Designing a minibinder against DicC

The target is DicC, a transcriptional repressor from the Qin prophage of Enterobacterales.

Target sequence: MHKNDVIAYFGNGTKTARALGISKSTVSLWDVVIPWKYALLVEKVTKGGIKYDAALYQKNNTAGCNHQ

The starting binder is a helical protein of 94 residues: SSPAERRFRLTMEVLMDIARERDPEKFRALERFAIELREAMRARRAGEPLAPEDRFFAPFSDRQLDMMERFLPRVIPRLRKAVAAEAAAKALNQ

The site is mostly helical. It takes in the target's A19 to I22, a stretch from W36 to V45 that mixes hydrophobic and charged side chains, and Y52 and A54. All structures and binding outcomes here are computed predictions, and none has been measured. Each variant makes one or more swaps in the template, meaning the best binder so far, and is compared with it.

1. Q: In the binder's first helix, R6 hydrogen-bonds to the backbone of target A19. Is R6M predicted to weaken the interaction?

A: No, the modelled interaction is essentially unaffected. Methionine cannot make that hydrogen bond and only grazes the target from R18 to G21, so the bond seems dispensable in this setting. The template stays.

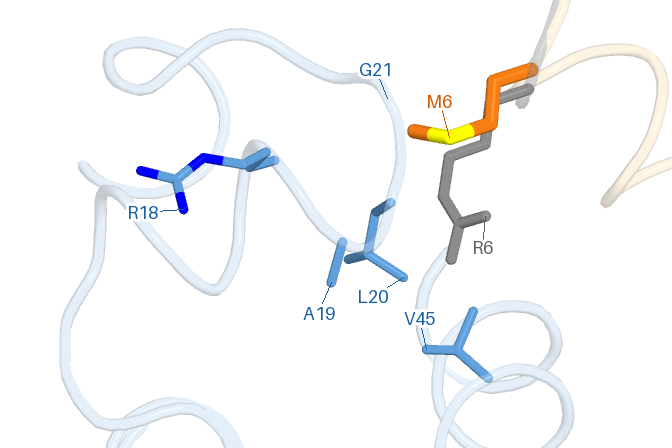
R6M beside target R18 to G21 and V45, with the old side chain gray, the new one orange and target residues blue. Only one of the repeated predictions is pictured each time, with dashes for its possible hydrogen bonds; the description keeps to bonds found in a majority of the models.

2. Q: Binder R32, in helix 2, rests on target W36, while A51 in a loop and P77 in helix 4 have no steady target contact. True or false: R32L/A51P/P77A is predicted to bind less tightly than the template.

A: True, it is predicted to bind less tightly and is set aside. L32 still meets the tryptophan and the other two remain off the interface, though binder E36 stops leaning on target K37. Moving prolines could alter the backbone, but no single swap can be blamed.

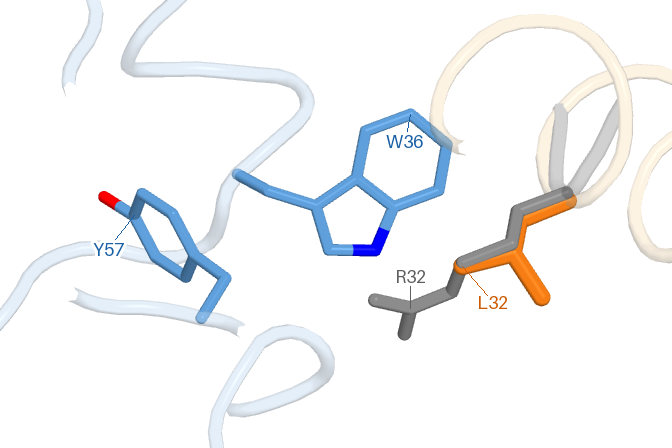
R32L with target W36 and Y57.

3. Q: Binder K26, in helix 2, forms a salt bridge with target E43 and lies against target Y52. After K26T, does the modelled binder attach better than before?

A: No, it is predicted to attach far less well. Threonine makes no steady target contact, and binder E36 again slips off target K37. The short, neutral side chain probably lacks both the reach for the tyrosine and the charge for the glutamate. K26 is kept.

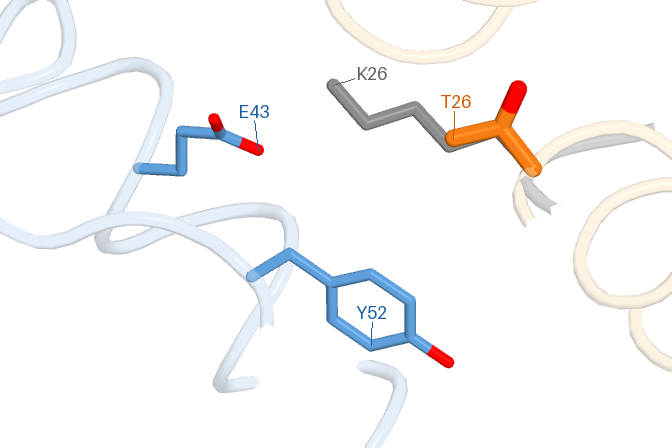
K26T with target E43 and Y52.

4. Q: Binder F56, in helix 3, nestles against target K37, Y38 and L41. If F56M were made, would predicted binding suffer?

A: Yes, predicted binding would suffer, so F56 stays. Methionine touches the same three residues, which leaves the loss unexplained by contacts alone. A flat, rigid ring may fit this patch more snugly than a flexible chain.

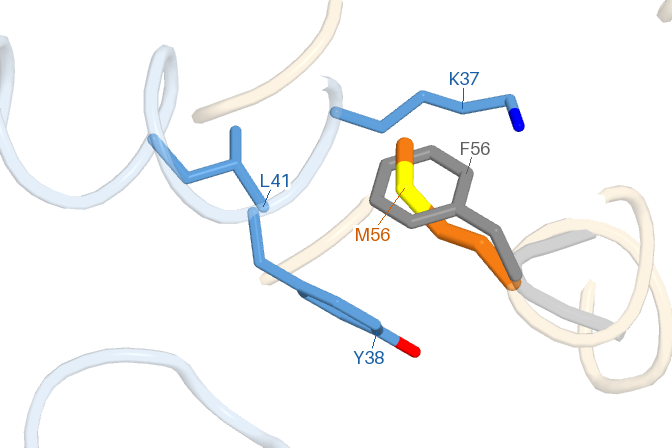
F56M with target K37, Y38 and L41.

5. Q: The next binder residue, F57, lies against target K37. Is F57V expected to weaken the interaction?

A: No, the computed interaction is about the same, and the template is unchanged. Valine has no steady target contact. Binder K26 takes up contact with target L40 as binder I18 loses it, and binder E36 no longer leans on target K37. This ring appears less important than its neighbor.

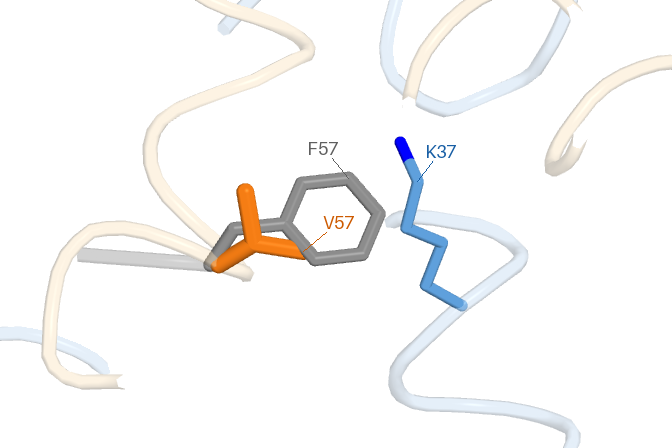
F57V with target K37.

6. Q: Binder R7, in helix 1, sits against the target's loop residues G21 and I22. True or false: the R7Q variant binds less tightly in the prediction.

A: False; it is predicted to bind far more tightly and becomes the template. Glutamine keeps both contacts, and binder R6 now also meets target L20. A shorter, uncharged side chain may let the helix settle more comfortably against this largely nonpolar stretch.

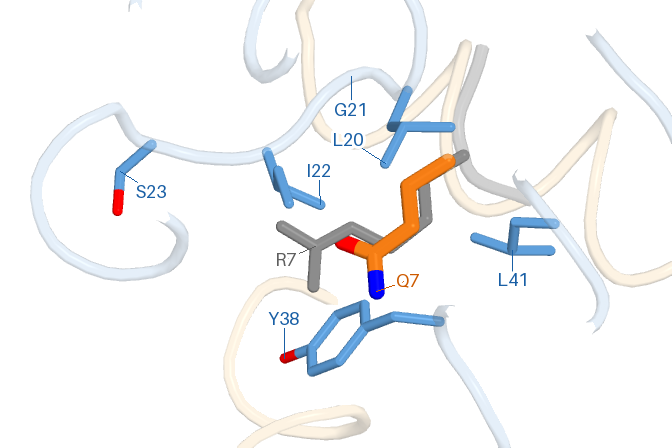
R7Q with target L20 to S23, Y38 and L41.

7. Q: Binder R6 lies along target A19 to G21, hydrogen-bonding to A19. Binder E36, in helix 2, pairs with target K37 and hydrogen-bonds to target Q68, while binder F56 meets target K37, Y38 and L41. Is R6F/E36D/F56M predicted to attach better?

A: No, it attaches less well in the model and is dropped. F6 touches target L20 and G21 without the hydrogen bond, D36 keeps the salt bridge but loses Q68, and M56 keeps its partners. New contacts, from binder L10 to target L41 and K44 and a salt bridge from binder D54 to target K37, do not compensate. F56M was unfavorable alone and may contribute, but the shares are unknown.

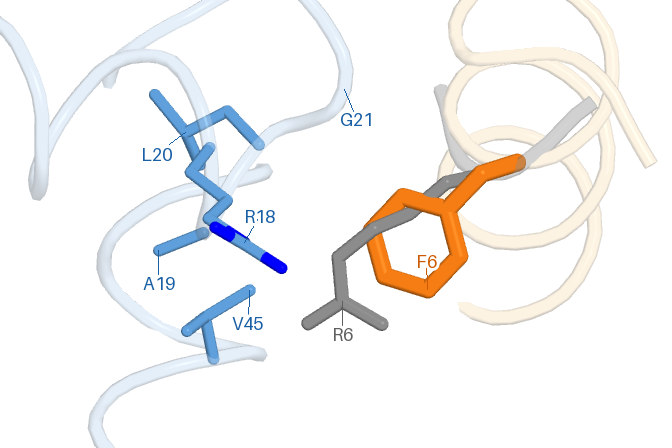
R6F with target R18 to G21 and V45.

8. Q: Binder V14, in helix 1, tucks against target L40, L41 and K44. Would V14I hurt the computed binding?

A: Yes, computed binding would suffer, so valine stays. Isoleucine keeps all three partners, but binder R6 leaves target L20, and binder E36 shifts its packing from target K37 to W36. The extra carbon may crowd a close fit and nudge the binder out of position.

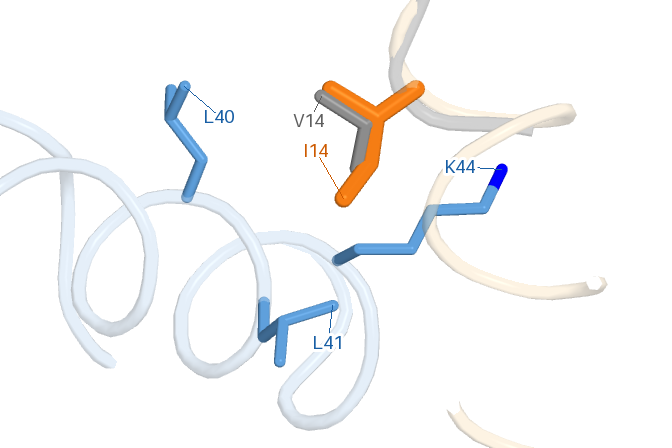
V14I with target L40, L41 and K44.

9. Q: Near the start of helix 1, binder A4 just brushes target G21. Does A4Q weaken the modelled interaction?

A: No, it is essentially unaffected in the model. Glutamine makes the same glancing contact, suggesting that this edge position has room to spare but little to offer. The swap is not kept.

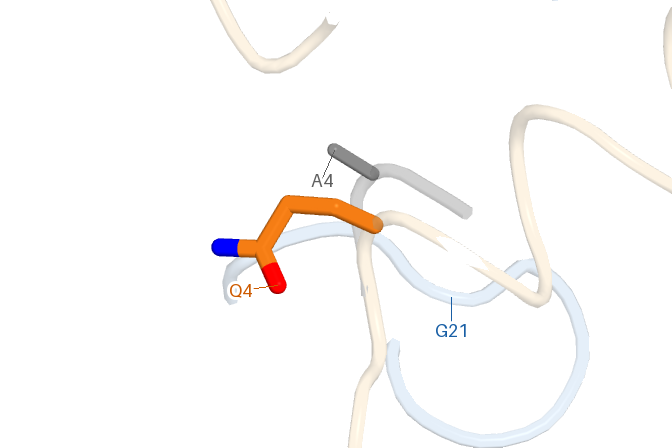
A4Q with target G21.

10. Q: Binder E53, in helix 3, makes a backbone hydrogen bond to target K37 and touches target Q68. True or false: E53Y is expected to bind less tightly than the template.

A: False; predicted binding is roughly equal, and the template stands. Tyrosine only skims target K37, and binder E36 stops resting on that lysine. Neither the original contacts nor the added ring seems decisive.

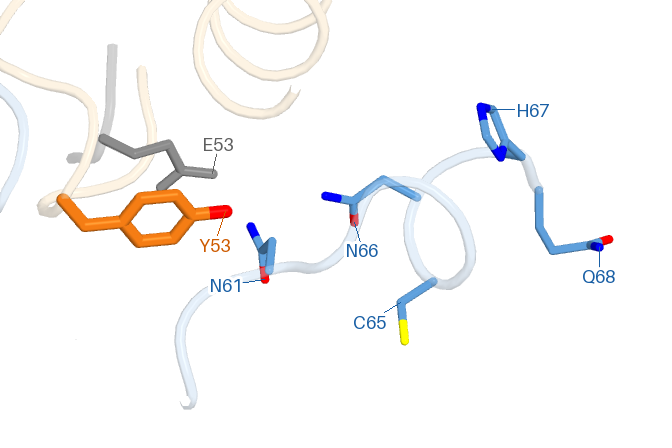
E53Y with target N61 and C65 to Q68.

11. Q: Binder K26 pairs with target E43 and touches target Y52. After K26E, is the binder predicted to attach better?

A: No, it is predicted to attach less well, and lysine stays. The swap puts a negative charge near target E43 in place of the salt bridge. Repulsion may contribute, but neutral threonine was also unfavorable, so losing lysine's own contacts is the likelier shared cause.

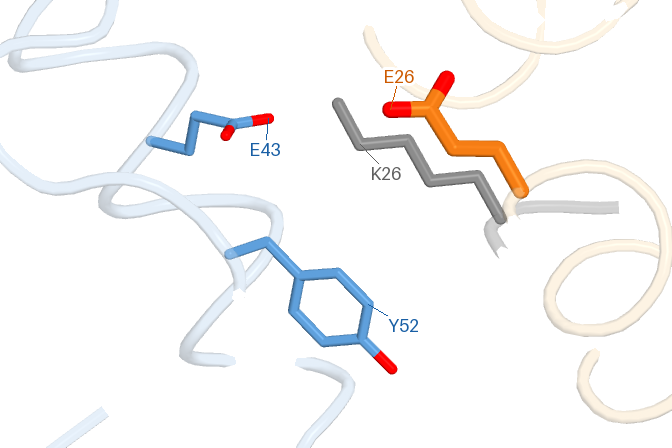
K26E with target E43 and Y52.

12. Q: Binder R32 lies on the ring of target W36. If R32F were made, would modelled binding suffer?

A: No, it is expected to hold steady. Phenylalanine also lies on the tryptophan, while binder E36 loses its packing with target K37. This contact apparently accepts an aromatic ring as readily as arginine. The template keeps R32.

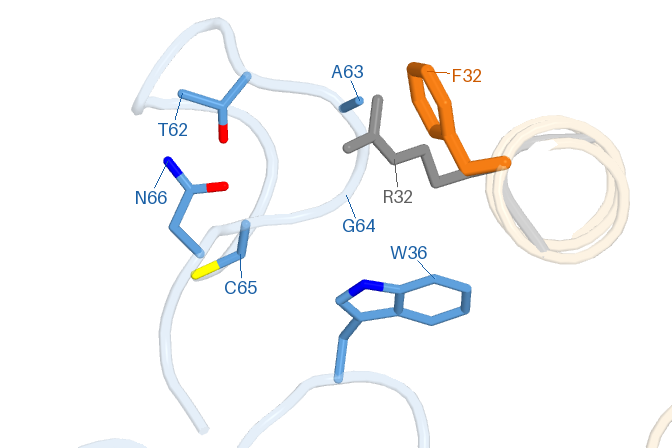
R32F with target W36 and T62 to N66.

13. Q: Binder P73, in helix 4, has no steady contact with the target. Is P73T predicted to weaken the interaction?

A: No, the predicted interaction tightens, and this variant becomes the template. Threonine is also off the interface, so contacts do not explain the gain. Proline interrupts a helix's backbone hydrogen bonding, and replacing it may help the binder hold a suitable shape.

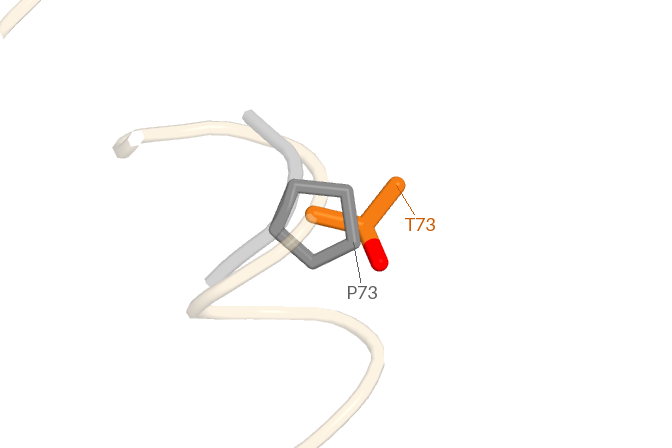
P73T, with no target residue near enough to be drawn.

14. Q: Binder E25, in helix 2, touches target A54, while D23 in the preceding loop and L72 in helix 4 make no steady target contact. True or false: D23S/E25D/L72T binds less tightly in the model.

A: False; it is predicted to bind more tightly, and all three swaps enter the template. D25 still touches target A54, and S23 and T72 remain off the interface. The contacts offer no explanation, and the credit cannot be divided among the swaps.

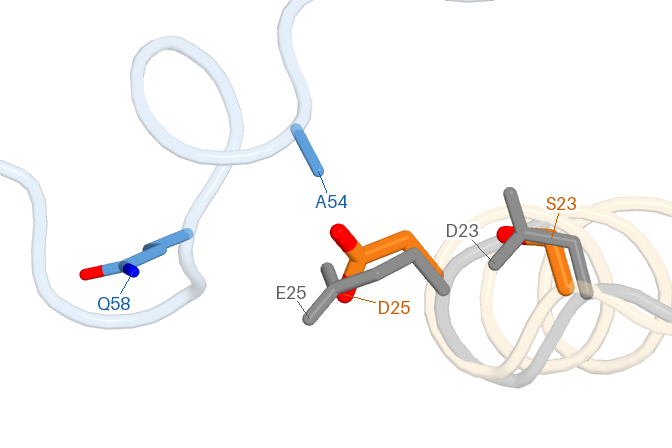
E25D and D23S with target A54 and Q58.

15. Q: Binder Q7 rests against target G21 and I22, while M41 in helix 2 and D54 in helix 3 lack steady target contacts. Is Q7R/M41R/D54N expected to attach better than the template?

A: No, it is expected to attach less well and is discarded. R7 keeps target I22 but loses G21, and R41 and N54 stay off the interface. Binder R6 parts from target L20, and binder E36 stops leaning on target K37. The returning arginine is a suspect, though this variant cannot isolate it.

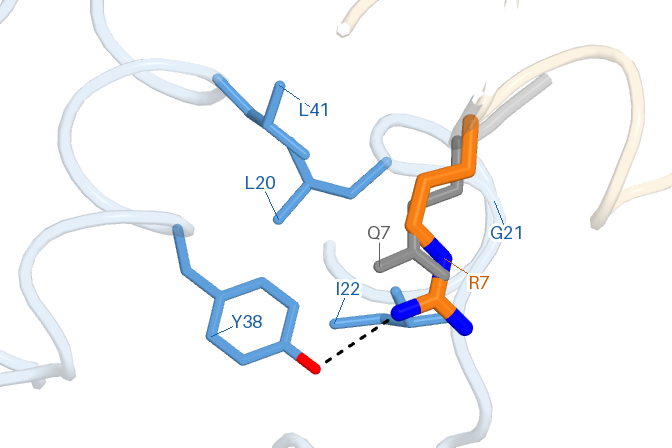
Q7R with target L20 to I22, Y38 and L41.

16. Q: With binder Q7 lying against target G21 and I22, would Q7R alone harm predicted binding?

A: Yes, predicted binding would suffer, so glutamine stays. Arginine touches target I22 and L41 but not G21. Binder R6 loses its hydrogen bond to target A19 and its packing with A19 and L20. In line with variant 6, arginine at position 7 seems to disturb how its neighbor sits on the target.

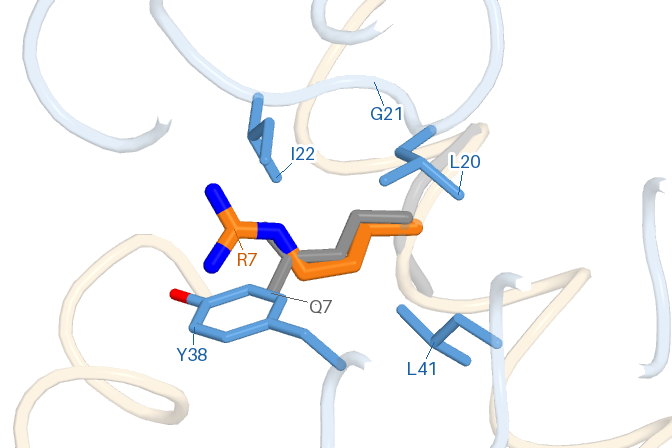
Q7R with target L20 to I22, Y38 and L41.

The best design overall carries R7Q/D23S/E25D/L72T/P73T: SSPAERQFRLTMEVLMDIARERSPDKFRALERFAIELREAMRARRAGEPLAPEDRFFAPFSDRQLDMMERFTTRVIPRLRKAVAAEAAAKALNQ

Its modelled interface is confident, and it is predicted to bind far better than the starting design.

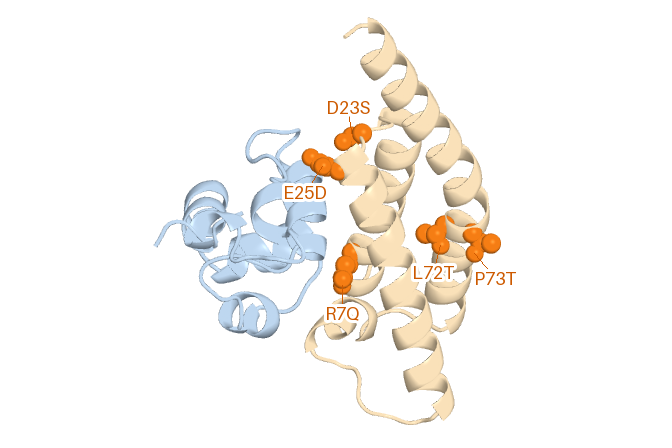
The whole final complex, with the target pale blue, the binder pale orange and side chains that differ from the start as orange spheres.

What does DicC want from a binder? The predictions favor glutamine over arginine at binder position 7, against target G21 and I22, and a long, positive lysine at 26, reaching target E43 and Y52. They favor a compact valine at 14, against target L40, L41 and K44, and phenylalanine at 56, against target K37, Y38 and L41. The swaps to avoid are Q7R, K26T, K26E, V14I and F56M.

Other contacts persist in the final model but were never tested singly. Binder L10 meets target L20 and V45, binder A29 and F33 cover target W36, binder E13 and D17 pair with target K44, and binder E36 pairs with target K37. Binder positions 4, 6, 32, 53 and 57 each tolerate the one swap tried alone there. Away from the interface, the predictions favor threonine over proline at 73, and they favor D23S/E25D/L72T as a set.